# Antibody mutations against a Pseudomonas prophage protein

The target is a protein, or possibly one domain of a protein, from the Pseudomonas prophage PSSB64-02. The site considered here is largely helical, with a short loop between its helical stretches.

Target sequence: MTLHQATIDEARDCARLFRLGRDIEGALKMVELIDRSMPLLGEMSAVDQAKGAQVLGEILACQERQDWIGLADWLEVEFVELF

Starting antibody Fv: VH: EVQLVESGGGLVQPGGSLRLSCAASGFTFSNYWMNWVRQAPGKGLEWVGEINPKLFSYTTHYAESVKGRFTISRDDSKNSLYLQMNSLKTEDTAVYYCARDPYIFDGFNPNYEEEMPWGQGTTVTVSS VL: DIVMTQTPLSLSVTPGQPASISCKSSQSFDGPEVSMEFNWVLQKPGQSPQRLIYEVSKRASGVPDRFSGSGSGTDFTLKISRVEAEDVGVYYCMQSYYGLTFGQGTKLEIK

Structure prediction before any mutation:
Amino acid sequence: MTLHQATIDEARDCARLFRLGRDIEGALKMVELIDRSMPLLGEMSAVDQAKGAQVLGEILACQERQDWIGLADWLEVEFVELF
Amino acid sequence: EVQLVESGGGLVQPGGSLRLSCAASGFTFSNYWMNWVRQAPGKGLEWVGEINPKLFSYTTHYAESVKGRFTISRDDSKNSLYLQMNSLKTEDTAVYYCARDPYIFDGFNPNYEEEMPWGQGTTVTVSS
Amino acid sequence: DIVMTQTPLSLSVTPGQPASISCKSSQSFDGPEVSMEFNWVLQKPGQSPQRLIYEVSKRASGVPDRFSGSGSGTDFTLKISRVEAEDVGVYYCMQSYYGLTFGQGTKLEIK
């Protein structure tokens, strides 16, 4: 299993926690996910890094306004497409 | 005022090592990709490498001509960029510039700036 | 690696006359999902380089409107409508998509 596929699987697991209303567990798992994802994004082109940063910005905006379903949507669709 | 000031250049023998520094001021250093670019006497500009901002875990990329010999690092607390040059060759003789990449992240919002500040350069001479 | 090839490598121009510099890239910069990452850089004698044109055709701050950039795909051009004495130096095309890659440079001199 590649580091990219493992990251995709972790993102989907994280989204599942948010959809179940387990937002504290989801938030903790998301911190780990983001931390492990940054080196992978750092090895991509500047354009793909910009896409990644925009997606992460939207995810964090969802968290700030407590839009847990929106956050899960971003994780399952836009975030996994980065990989 | 944005400033980039390189230092640490000098004369070194082939096979030697040298560490260059670039002191940055007038901007939020930690938000930017930083580049090293060199120019051999009478020649054109040649990219040496880059280092990502903290957001992307300080990942580095290098030109093929320097891979394995040069290491780029940064210390955001000191607003400083570094180039460690090992196993120096005569063809590494050049003026070395640091340059701020036009990519910037404000939080997670990427943007291209119209300005690309460069330092004044520091001279490295590799000669027997 | 991306290769940038400039022509001509040297240009001697009478003041007031136009100048044109071409750059050909080994990779395209006009993909549907990608911002243009093509630039022109000037290094005046004794000075550090400075960016003149970004995103193919946008002039950097303080750059006179006699400078214009154009192009698409792999072929790009910098034009100076009327060369002035202050325009002397070496002009580089530069890509910023994956690292920085420079053309060989075009030396502009006053005839």
């Amino acid at each position: 299993m590649t580091l990219h596929q493992a990251t995709i699987d972790e993102a989907r697991d994280c989204a599942r926690l948010f959809r179940l209303g387990r937002d504290i567990e989801g938030a903790l798992k998301m911190v780990e996910l983001i931390d492990r994802s940054m080196p992978l994004l750092g090895e991509m082109s500047a354009v793909d890094q910009a896409k990644g940063a925009q997606v992460l910005g939207e995810i964090l905006a969802c968290q700030e306004r407590q839009d847990w379903i929106g956050l899960a949507d971003w994780l399952e669709v836009e975030f996994v497409e980065l990989f | 005022e944005v400033q980039l000031v390189e230092s640490g250049g000098g004369l070194v023998q082939p096979g030697g090592s040298l560490r260059l520094s670039c002191a940055a001021s007038g901007f939020t250093f930690s938000n930017y990709w930083m580049n090293w670019v060199r120019q051999a006497p009478g020649k054109g500009l040649e990219w040496v490498g880059e280092i990502n901002p903290k957001l992307f875990s300080y990942t580095t990329h290098y030109a093929e001509s320097v891979k394995g010999r040069f290491t780029i690092s940064r210390d955001d607390s000191k607003n400083s960029l570094y180039l460690q040059m090992n196993s120096l060759k005569t063809e590494d003789t050049a003026v070395y510039y640091c340059a701020r990449d036009p990519y910037i992240f404000d939080g997670f919002n990427p943007n291209y700036e119209e300005e690309m500040p460069w330092g004044q350069g520091t001279t490295v001479t590799v000669s027997s | 690696d991306i290769v940038m090839t400039q022509t001509p490598l040297s240009l001697s121009v009478t003041p007031g006359q136009p100048a044109s510099i071409s750059c050909k890239s080994s990779q395209s910069f006009d993909g549907p999902e990608v911002s243009m990452e093509f630039n022109w850089v000037l290094q005046k004698p004794g000075q550090s380089p400075q960016r003149l044109i970004y995103e193919v055709s946008k002039r950097a701050s303080g750059v006179p409107d006699r400078f214009s950039g154009s192009g698409s795909g792999t072929d790009f051009t910098l034009k100076i409508s009327r060369v002035e004495a202050e325009d002397v130096g070496v002009y580089y095309c530069m890509q910023s998509y994956y690292g920085l890659t420079f053309g060989q440079g075009t030396k502009l001199e006053i005839k």

The site lies between target Ile34 and Leu60, with Met44 and Ser45 in the loop. Antibody residues are marked heavy or light and numbered sequentially along each chain. Every structure and binding outcome here is predicted by computer, and none is measured.

## Design 1

Q: The starting antibody is the running best. It cannot be placed reliably on the target, so heavy Leu55 in CDR-H2 and light Tyr97 in CDR-L3 have no known partners. Will heavy L55G/light Y97T let it engage the target more strongly?

A: No, it is predicted to engage less strongly. Its placement stays uncertain. Both mutations remove nonpolar surface, which may matter, but their effects cannot be separated.

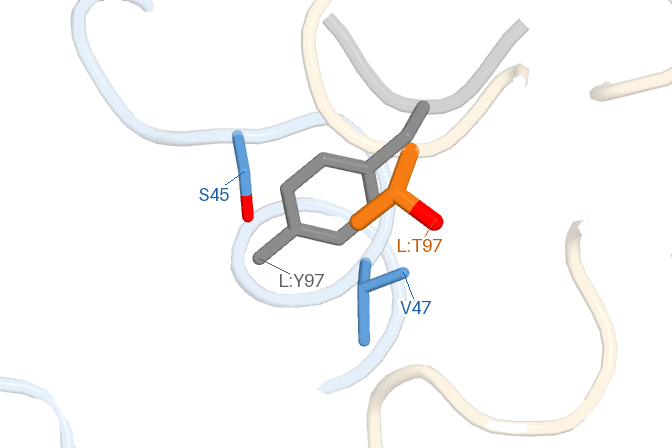
Light Y97T beside target Ser45 and Val47, with the old side chain in gray, the new one in orange and target residues in blue. Throughout, dashed lines are the polar contacts of just the one model drawn; some don't hold up in repeat predictions, and the text doesn't count them.

## Design 2

Q: Heavy Phe56 in CDR-H2 and Phe105 in CDR-H3 have no assignable contacts. Briefly: heavy F56Y/F105Y and binding?

A: The pair impairs predicted binding. Each ring gains a hydroxyl, which is costly to bury without a hydrogen-bond partner, but there is no dependable structure against which to check that idea.

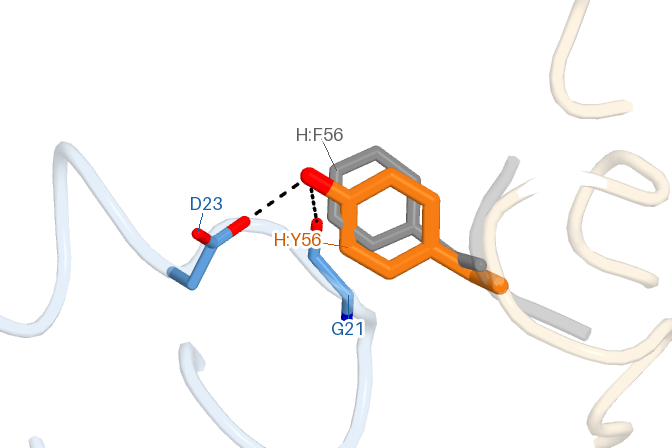
Heavy F56Y near target Gly21 and Asp23, with the old binder superimposed on the new pose.

## Design 3

Q: The partners of heavy Phe56 are unresolved. Does heavy F56Y alone impair binding?

A: Yes, modelled binding is impaired. The orientation remains unclear, but this one hydroxyl is enough to do harm, suggesting that the position prefers a wholly nonpolar ring.

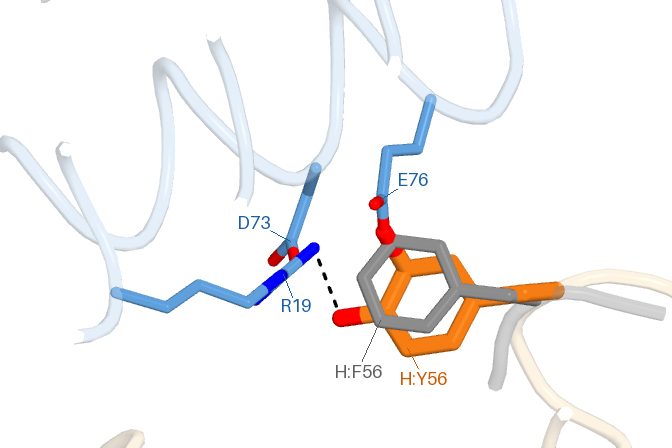
Heavy F56Y near target Arg19, Asp73 and Glu76, with the old binder overlaid on the new pose.

## Design 4

Q: Heavy Leu55 has no established contacts. Is the heavy L55T variant a stronger binder than the running best?

A: No, it is predicted to be weaker. No trustworthy complex emerges. Threonine is shorter and more polar than leucine, so it may offer less useful packing surface.

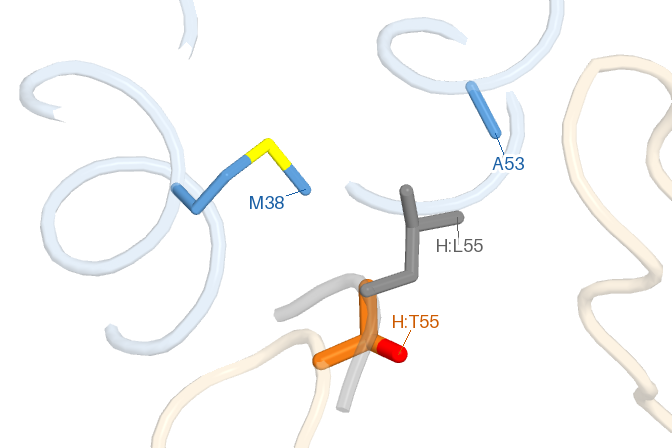
Heavy L55T with target Met38 and Ala53.

## Design 5

Q: What heavy Ser57 in CDR-H2 and Pro110 in CDR-H3 touch is unknown. Would the heavy S57E/P110K variant be preferred over the running best?

A: No, the running best is expected to bind better. The variant has no settled placement either. Adding charges or losing proline's backbone restraint could be responsible.

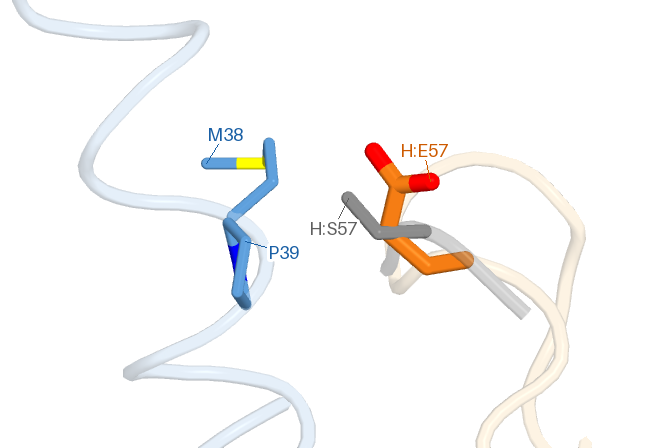
Heavy S57E with target Met38 and Pro39.

## Design 6

Q: Heavy Ser57 is small, and its surroundings are undefined. Will heavy S57W let the antibody engage the target more strongly?

A: No, computed engagement is weaker. The large indole may crowd the loop, though the structure is too uncertain to tell.

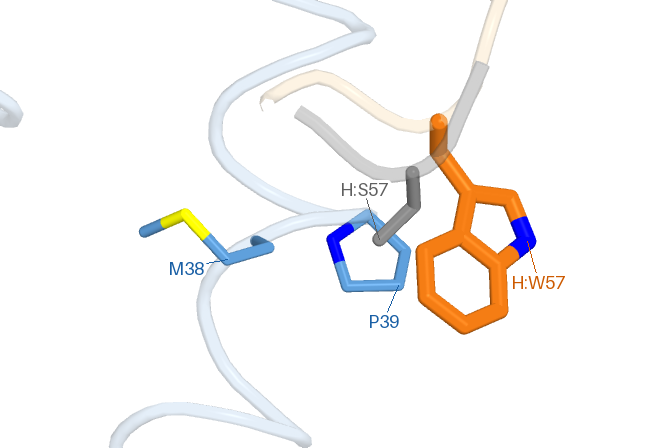
Heavy S57W beside target Met38 and Pro39.

## Design 7

Q: Heavy Leu55 still lacks identifiable partners. Briefly: heavy L55F and binding?

A: It impairs predicted binding, with no reliable contacts to explain why. Since phenylalanine and threonine both fall short, leucine's shape may matter as well as its hydrophobicity.

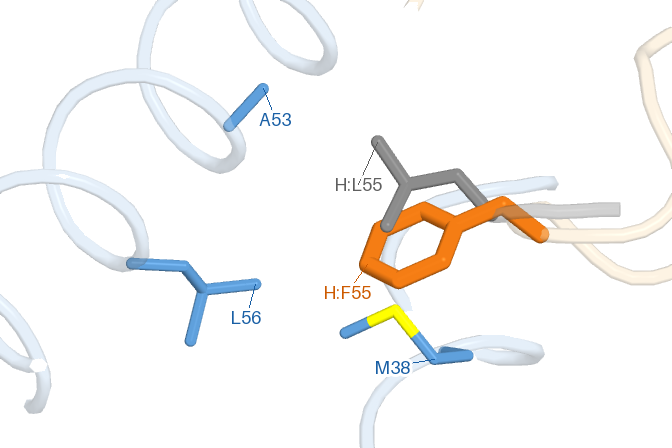
Heavy L55F with target Met38, Ala53 and Leu56.

## Design 8

Q: No contacts can be assigned to heavy Thr59 in CDR-H2. Does heavy T59L impair binding?

A: Yes, binding is predicted to suffer. The complex remains ill defined. Leucine adds bulk and removes a hydroxyl, and either change might be unwelcome.

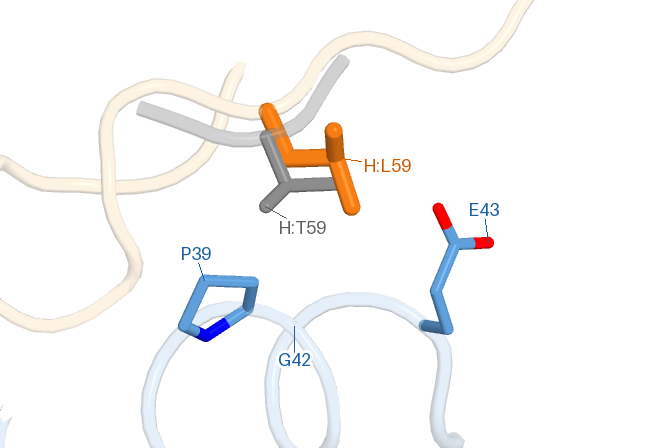
Heavy T59L with target Pro39, Gly42 and Glu43.

## Design 9

Q: Heavy Tyr103 in CDR-H3 has no established partners. Is the heavy Y103W variant a stronger binder than the running best?

A: Yes, it is predicted to be far stronger, and it becomes the running best. The antibody now takes a definite position, with heavy Trp103 against target Ala46, Val47 and Ala50. These small nonpolar side chains probably form a shallow surface that a broad indole covers better than tyrosine does.

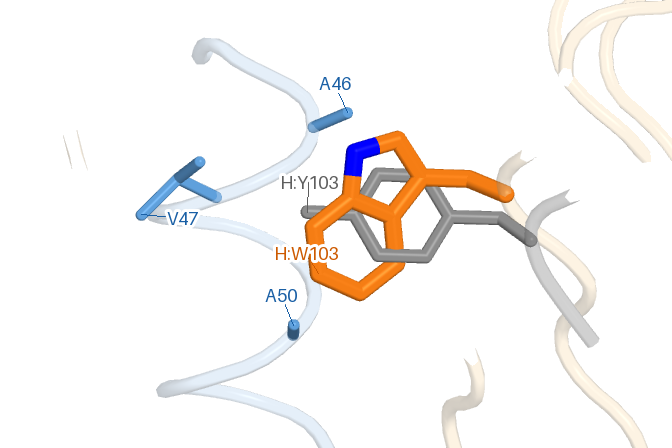
Heavy Y103W with target Ala46, Val47 and Ala50.

## Design 10

Q: Heavy Ile104 in CDR-H3 makes no lasting target contact, while light Tyr97 rests on target Ser45. Would the heavy I104E/light Y97L variant be preferred over the running best?

A: Yes, it binds better in the model, and both mutations are carried forward. Heavy Glu104 also stays off the target. Light Leu97 meets target Ser45 and Val47, and its backbone hydrogen-bonds to that of Ala46.

Elsewhere, heavy Phe108 gains target Met38 and light Tyr98 gains target Met44. Heavy Trp103 loses target Ala46 and Val47, and light Glu33 loses its salt bridge to target Lys51. Leucine may let CDR-L3 settle closer, but neither mutation can be credited alone.

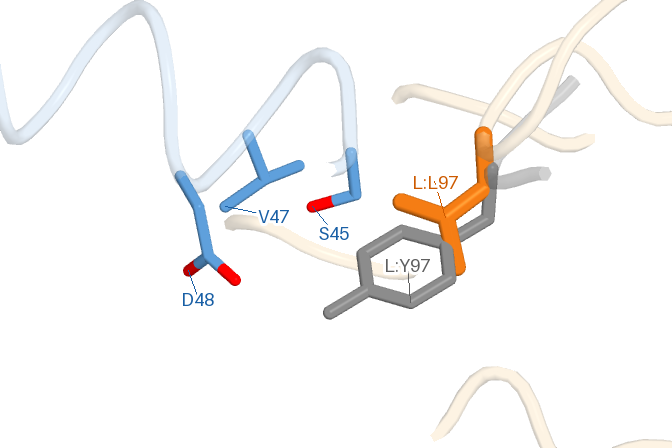
Light Y97L with target Ser45, Val47 and Asp48.

## Design 11

Q: Heavy Thr59 touches target Gly42, and heavy Phe108 in CDR-H3 lies against target Met38, Ala53, Leu56, Gly57 and Leu60. Will heavy T59N/F108W let the antibody engage more strongly?

A: No, predicted engagement is about as strong, so the running best stands. Heavy Trp108 covers the same patch. Heavy Asn59 keeps target Gly42 and hydrogen-bonds to Glu43 and the Pro39 backbone. Other heavy-chain packing grows, while light Leu97 loses its backbone bond and CDR-L3 loses some packing. The gains and losses may cancel.

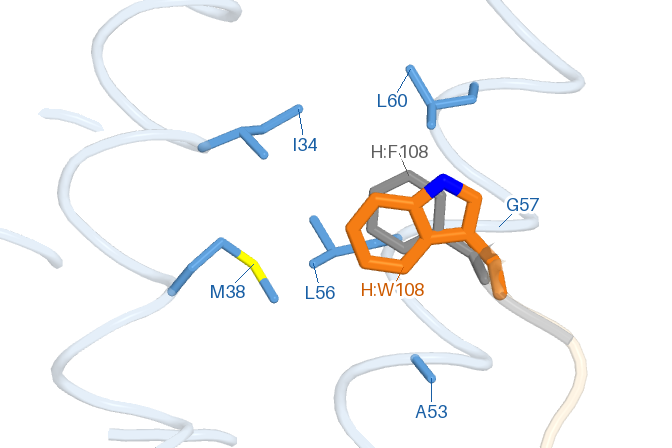
Heavy F108W with target Ile34, Met38, Ala53, Leu56, Gly57 and Leu60.

## Design 12

Q: Heavy Trp103 sits on target Ala50, and light Glu37 in CDR-L1 touches target Val47. Briefly: heavy W103Y/light E37A and binding?

A: The pair impairs computed binding. Heavy Tyr103 reaches target Ala46 and Ala50, but light Ala37 has no stable contact, and light Leu97 loses its backbone bond. Design 9 suggests that giving up the indole contributes, while the share due to light E37A is unknown.

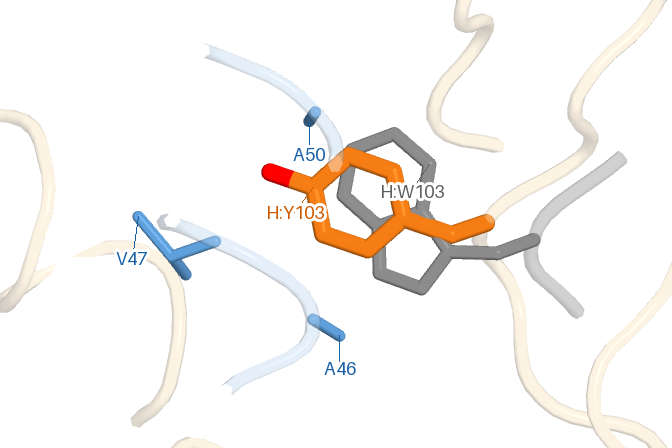
Heavy W103Y with target Ala46, Val47 and Ala50.

## Design 13

Q: Heavy Asn111 in CDR-H3 has no persistent contact with the target. Does heavy N111T impair binding?

A: No, predicted binding is left intact, and the running best is unchanged. Threonine also stays clear of the target, which probably explains the tolerance. Light Tyr98 loses target Met44 at no evident cost.

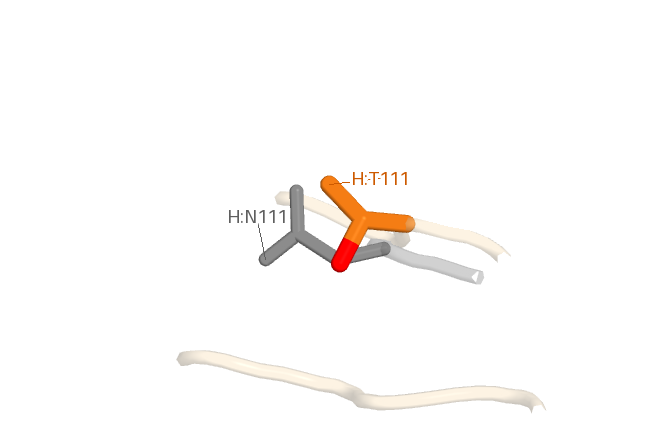
Heavy N111T, with no target residue near enough to be drawn.

## Design 14

Q: Heavy Ser57 only grazes target Met38 and Pro39. Is the heavy S57A variant a stronger binder than the running best?

A: No, the two are about equivalent in the model, and serine stays. Heavy Ala57 rests on target Pro39, and light Glu33 regains its salt bridge, while light Tyr98 loses target Met44. Given the earlier tryptophan result, small size seems more important here than the hydroxyl.

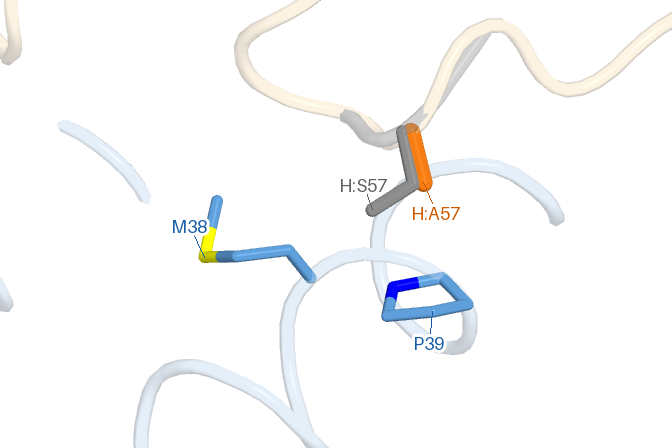
Heavy S57A with target Met38 and Pro39.

## Design 15

Q: Heavy Thr59 lies against target Gly42. Would the heavy T59F variant be preferred over the running best?

A: No, the running best is predicted to bind better. The ring touches target Gly42 and Glu43, but heavy His61 in the framework loses its hydrogen bond to Glu43. Light Leu97 also loses its backbone bond, as it does without net harm in design 11. With leucine unfavorable too, a bulky nonpolar group probably suits this spot beside a carboxylate poorly.

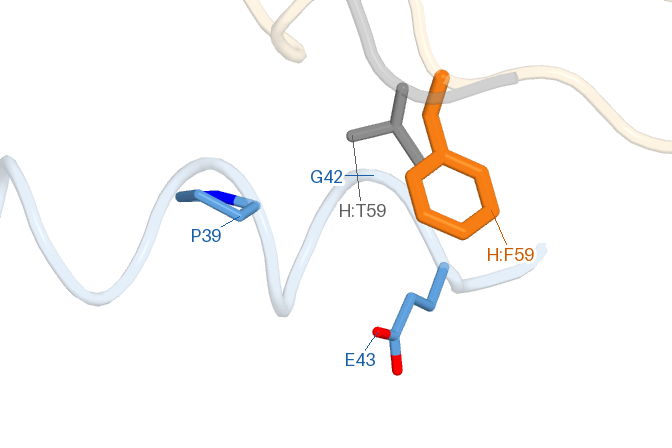
Heavy T59F with target Pro39, Gly42 and Glu43.

## Design 16

Q: Light Leu97 contacts target Ser45 and Val47 and shares a backbone hydrogen bond with Ala46. Will light L97K let the antibody engage more strongly?

A: No, it is expected to engage about as strongly, so leucine stays. Lysine merely brushes target Ser45. Meanwhile heavy Trp33 gains target Ser45, and heavy Trp103 recovers target Ala46 and Val47. These shifts may compensate, making the backbone bond dispensable.

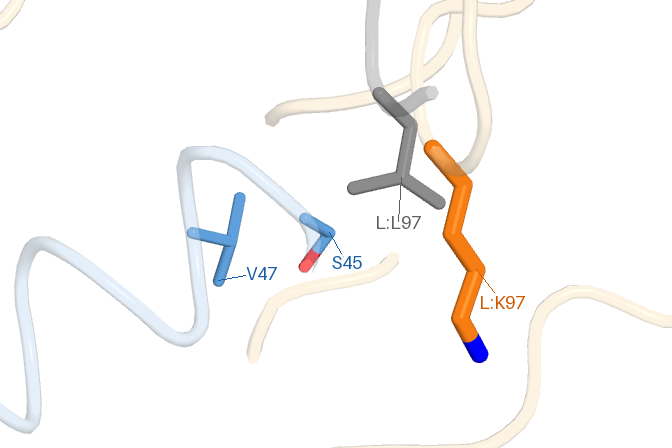
Light L97K with target Ser45 and Val47.

## Design 17

Q: Light Glu37 touches target Val47, and light Tyr98 in CDR-L3 covers target Met44 and Ser45. Briefly: light E37R/Y98T and binding?

A: The pair impairs modelled binding. Light Arg37 still reaches target Val47, but light Thr98 only skims target Ser45, and light Leu97 loses its backbone bond. Removing the ring may loosen the hold on the target loop, although the charge reversal could also be responsible.

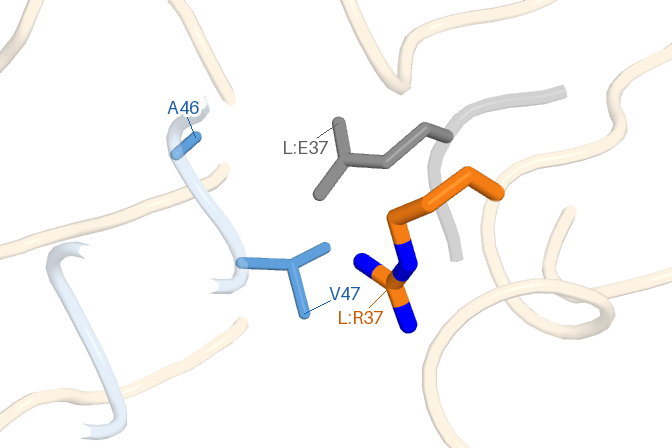
Light E37R with target Ala46 and Val47.

## Design 18

Q: Heavy Trp33 in CDR-H1 presses against target Ala46 and Gln49 and hydrogen-bonds to Gln49. Does heavy W33T impair binding?

A: No, it greatly improves predicted binding and gives the new running best. Heavy Thr33 has no consistent target contact, and the only gain is heavy Thr59 meeting target Pro39. The contacts do not explain so large a change. Perhaps the indole crowds the interface and its removal lets neighboring loops sit better.

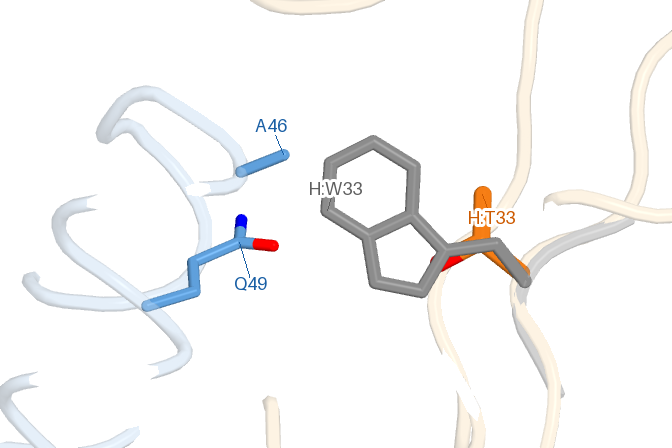
Heavy W33T with target Ala46 and Gln49.

## What this target wants

Design 18 ranks best overall, with a confidently modelled interface and far better predicted binding than the start. It carries heavy W33T/Y103W/I104E and light Y97L.

Final sequence: VH: EVQLVESGGGLVQPGGSLRLSCAASGFTFSNYTMNWVRQAPGKGLEWVGEINPKLFSYTTHYAESVKGRFTISRDDSKNSLYLQMNSLKTEDTAVYYCARDPWEFDGFNPNYEEEMPWGQGTTVTVSS VL: DIVMTQTPLSLSVTPGQPASISCKSSQSFDGPEVSMEFNWVLQKPGQSPQRLIYEVSKRASGVPDRFSGSGSGTDFTLKISRVEAEDVGVYYCMQSLYGLTFGQGTKLEIK

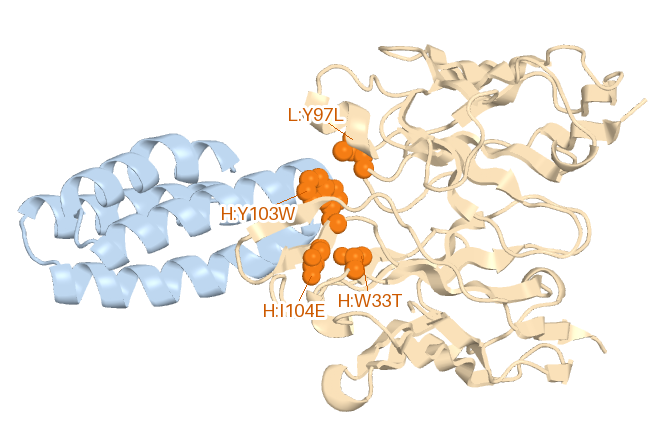
The whole final complex, with the target in pale blue, the binder in pale orange and side chains that differ from the start as orange spheres.

The predictions favor a nonpolar CDR-H3 along the target helix. Heavy Trp103, Phe105 and Pro110 gather around target Ala50, and heavy Phe108 covers target Met38, Ala53, Leu56 and Leu60. The largest gains come from tryptophan at heavy 103 and the smaller threonine at heavy 33.

In CDR-H2, they favor heavy Leu55 and Phe56 against target Met38, a small residue at heavy 57 beside target Pro39, and a compact polar one at heavy 59. Heavy Asn52 hydrogen-bonds to the backbone of target Gly42, and heavy His61 to target Glu43.

Light Glu33, Glu37 and Leu97 surround target Val47, with light Glu33 also forming a salt bridge to target Lys51, while light Tyr98 covers the target loop. Light 97 accepts lysine as well. The case for keeping light Glu37 and Tyr98, like that for heavy Phe105 and Pro110, rests on contacts and paired mutations only.

On the heavy chain, the predictions argue against tryptophan at 33 or 57, threonine or phenylalanine at 55, a ring hydroxyl at 56, and nonpolar bulk at 59. They favor matching each side chain's size to its place, since even a residue that packs and hydrogen-bonds can be worth replacing.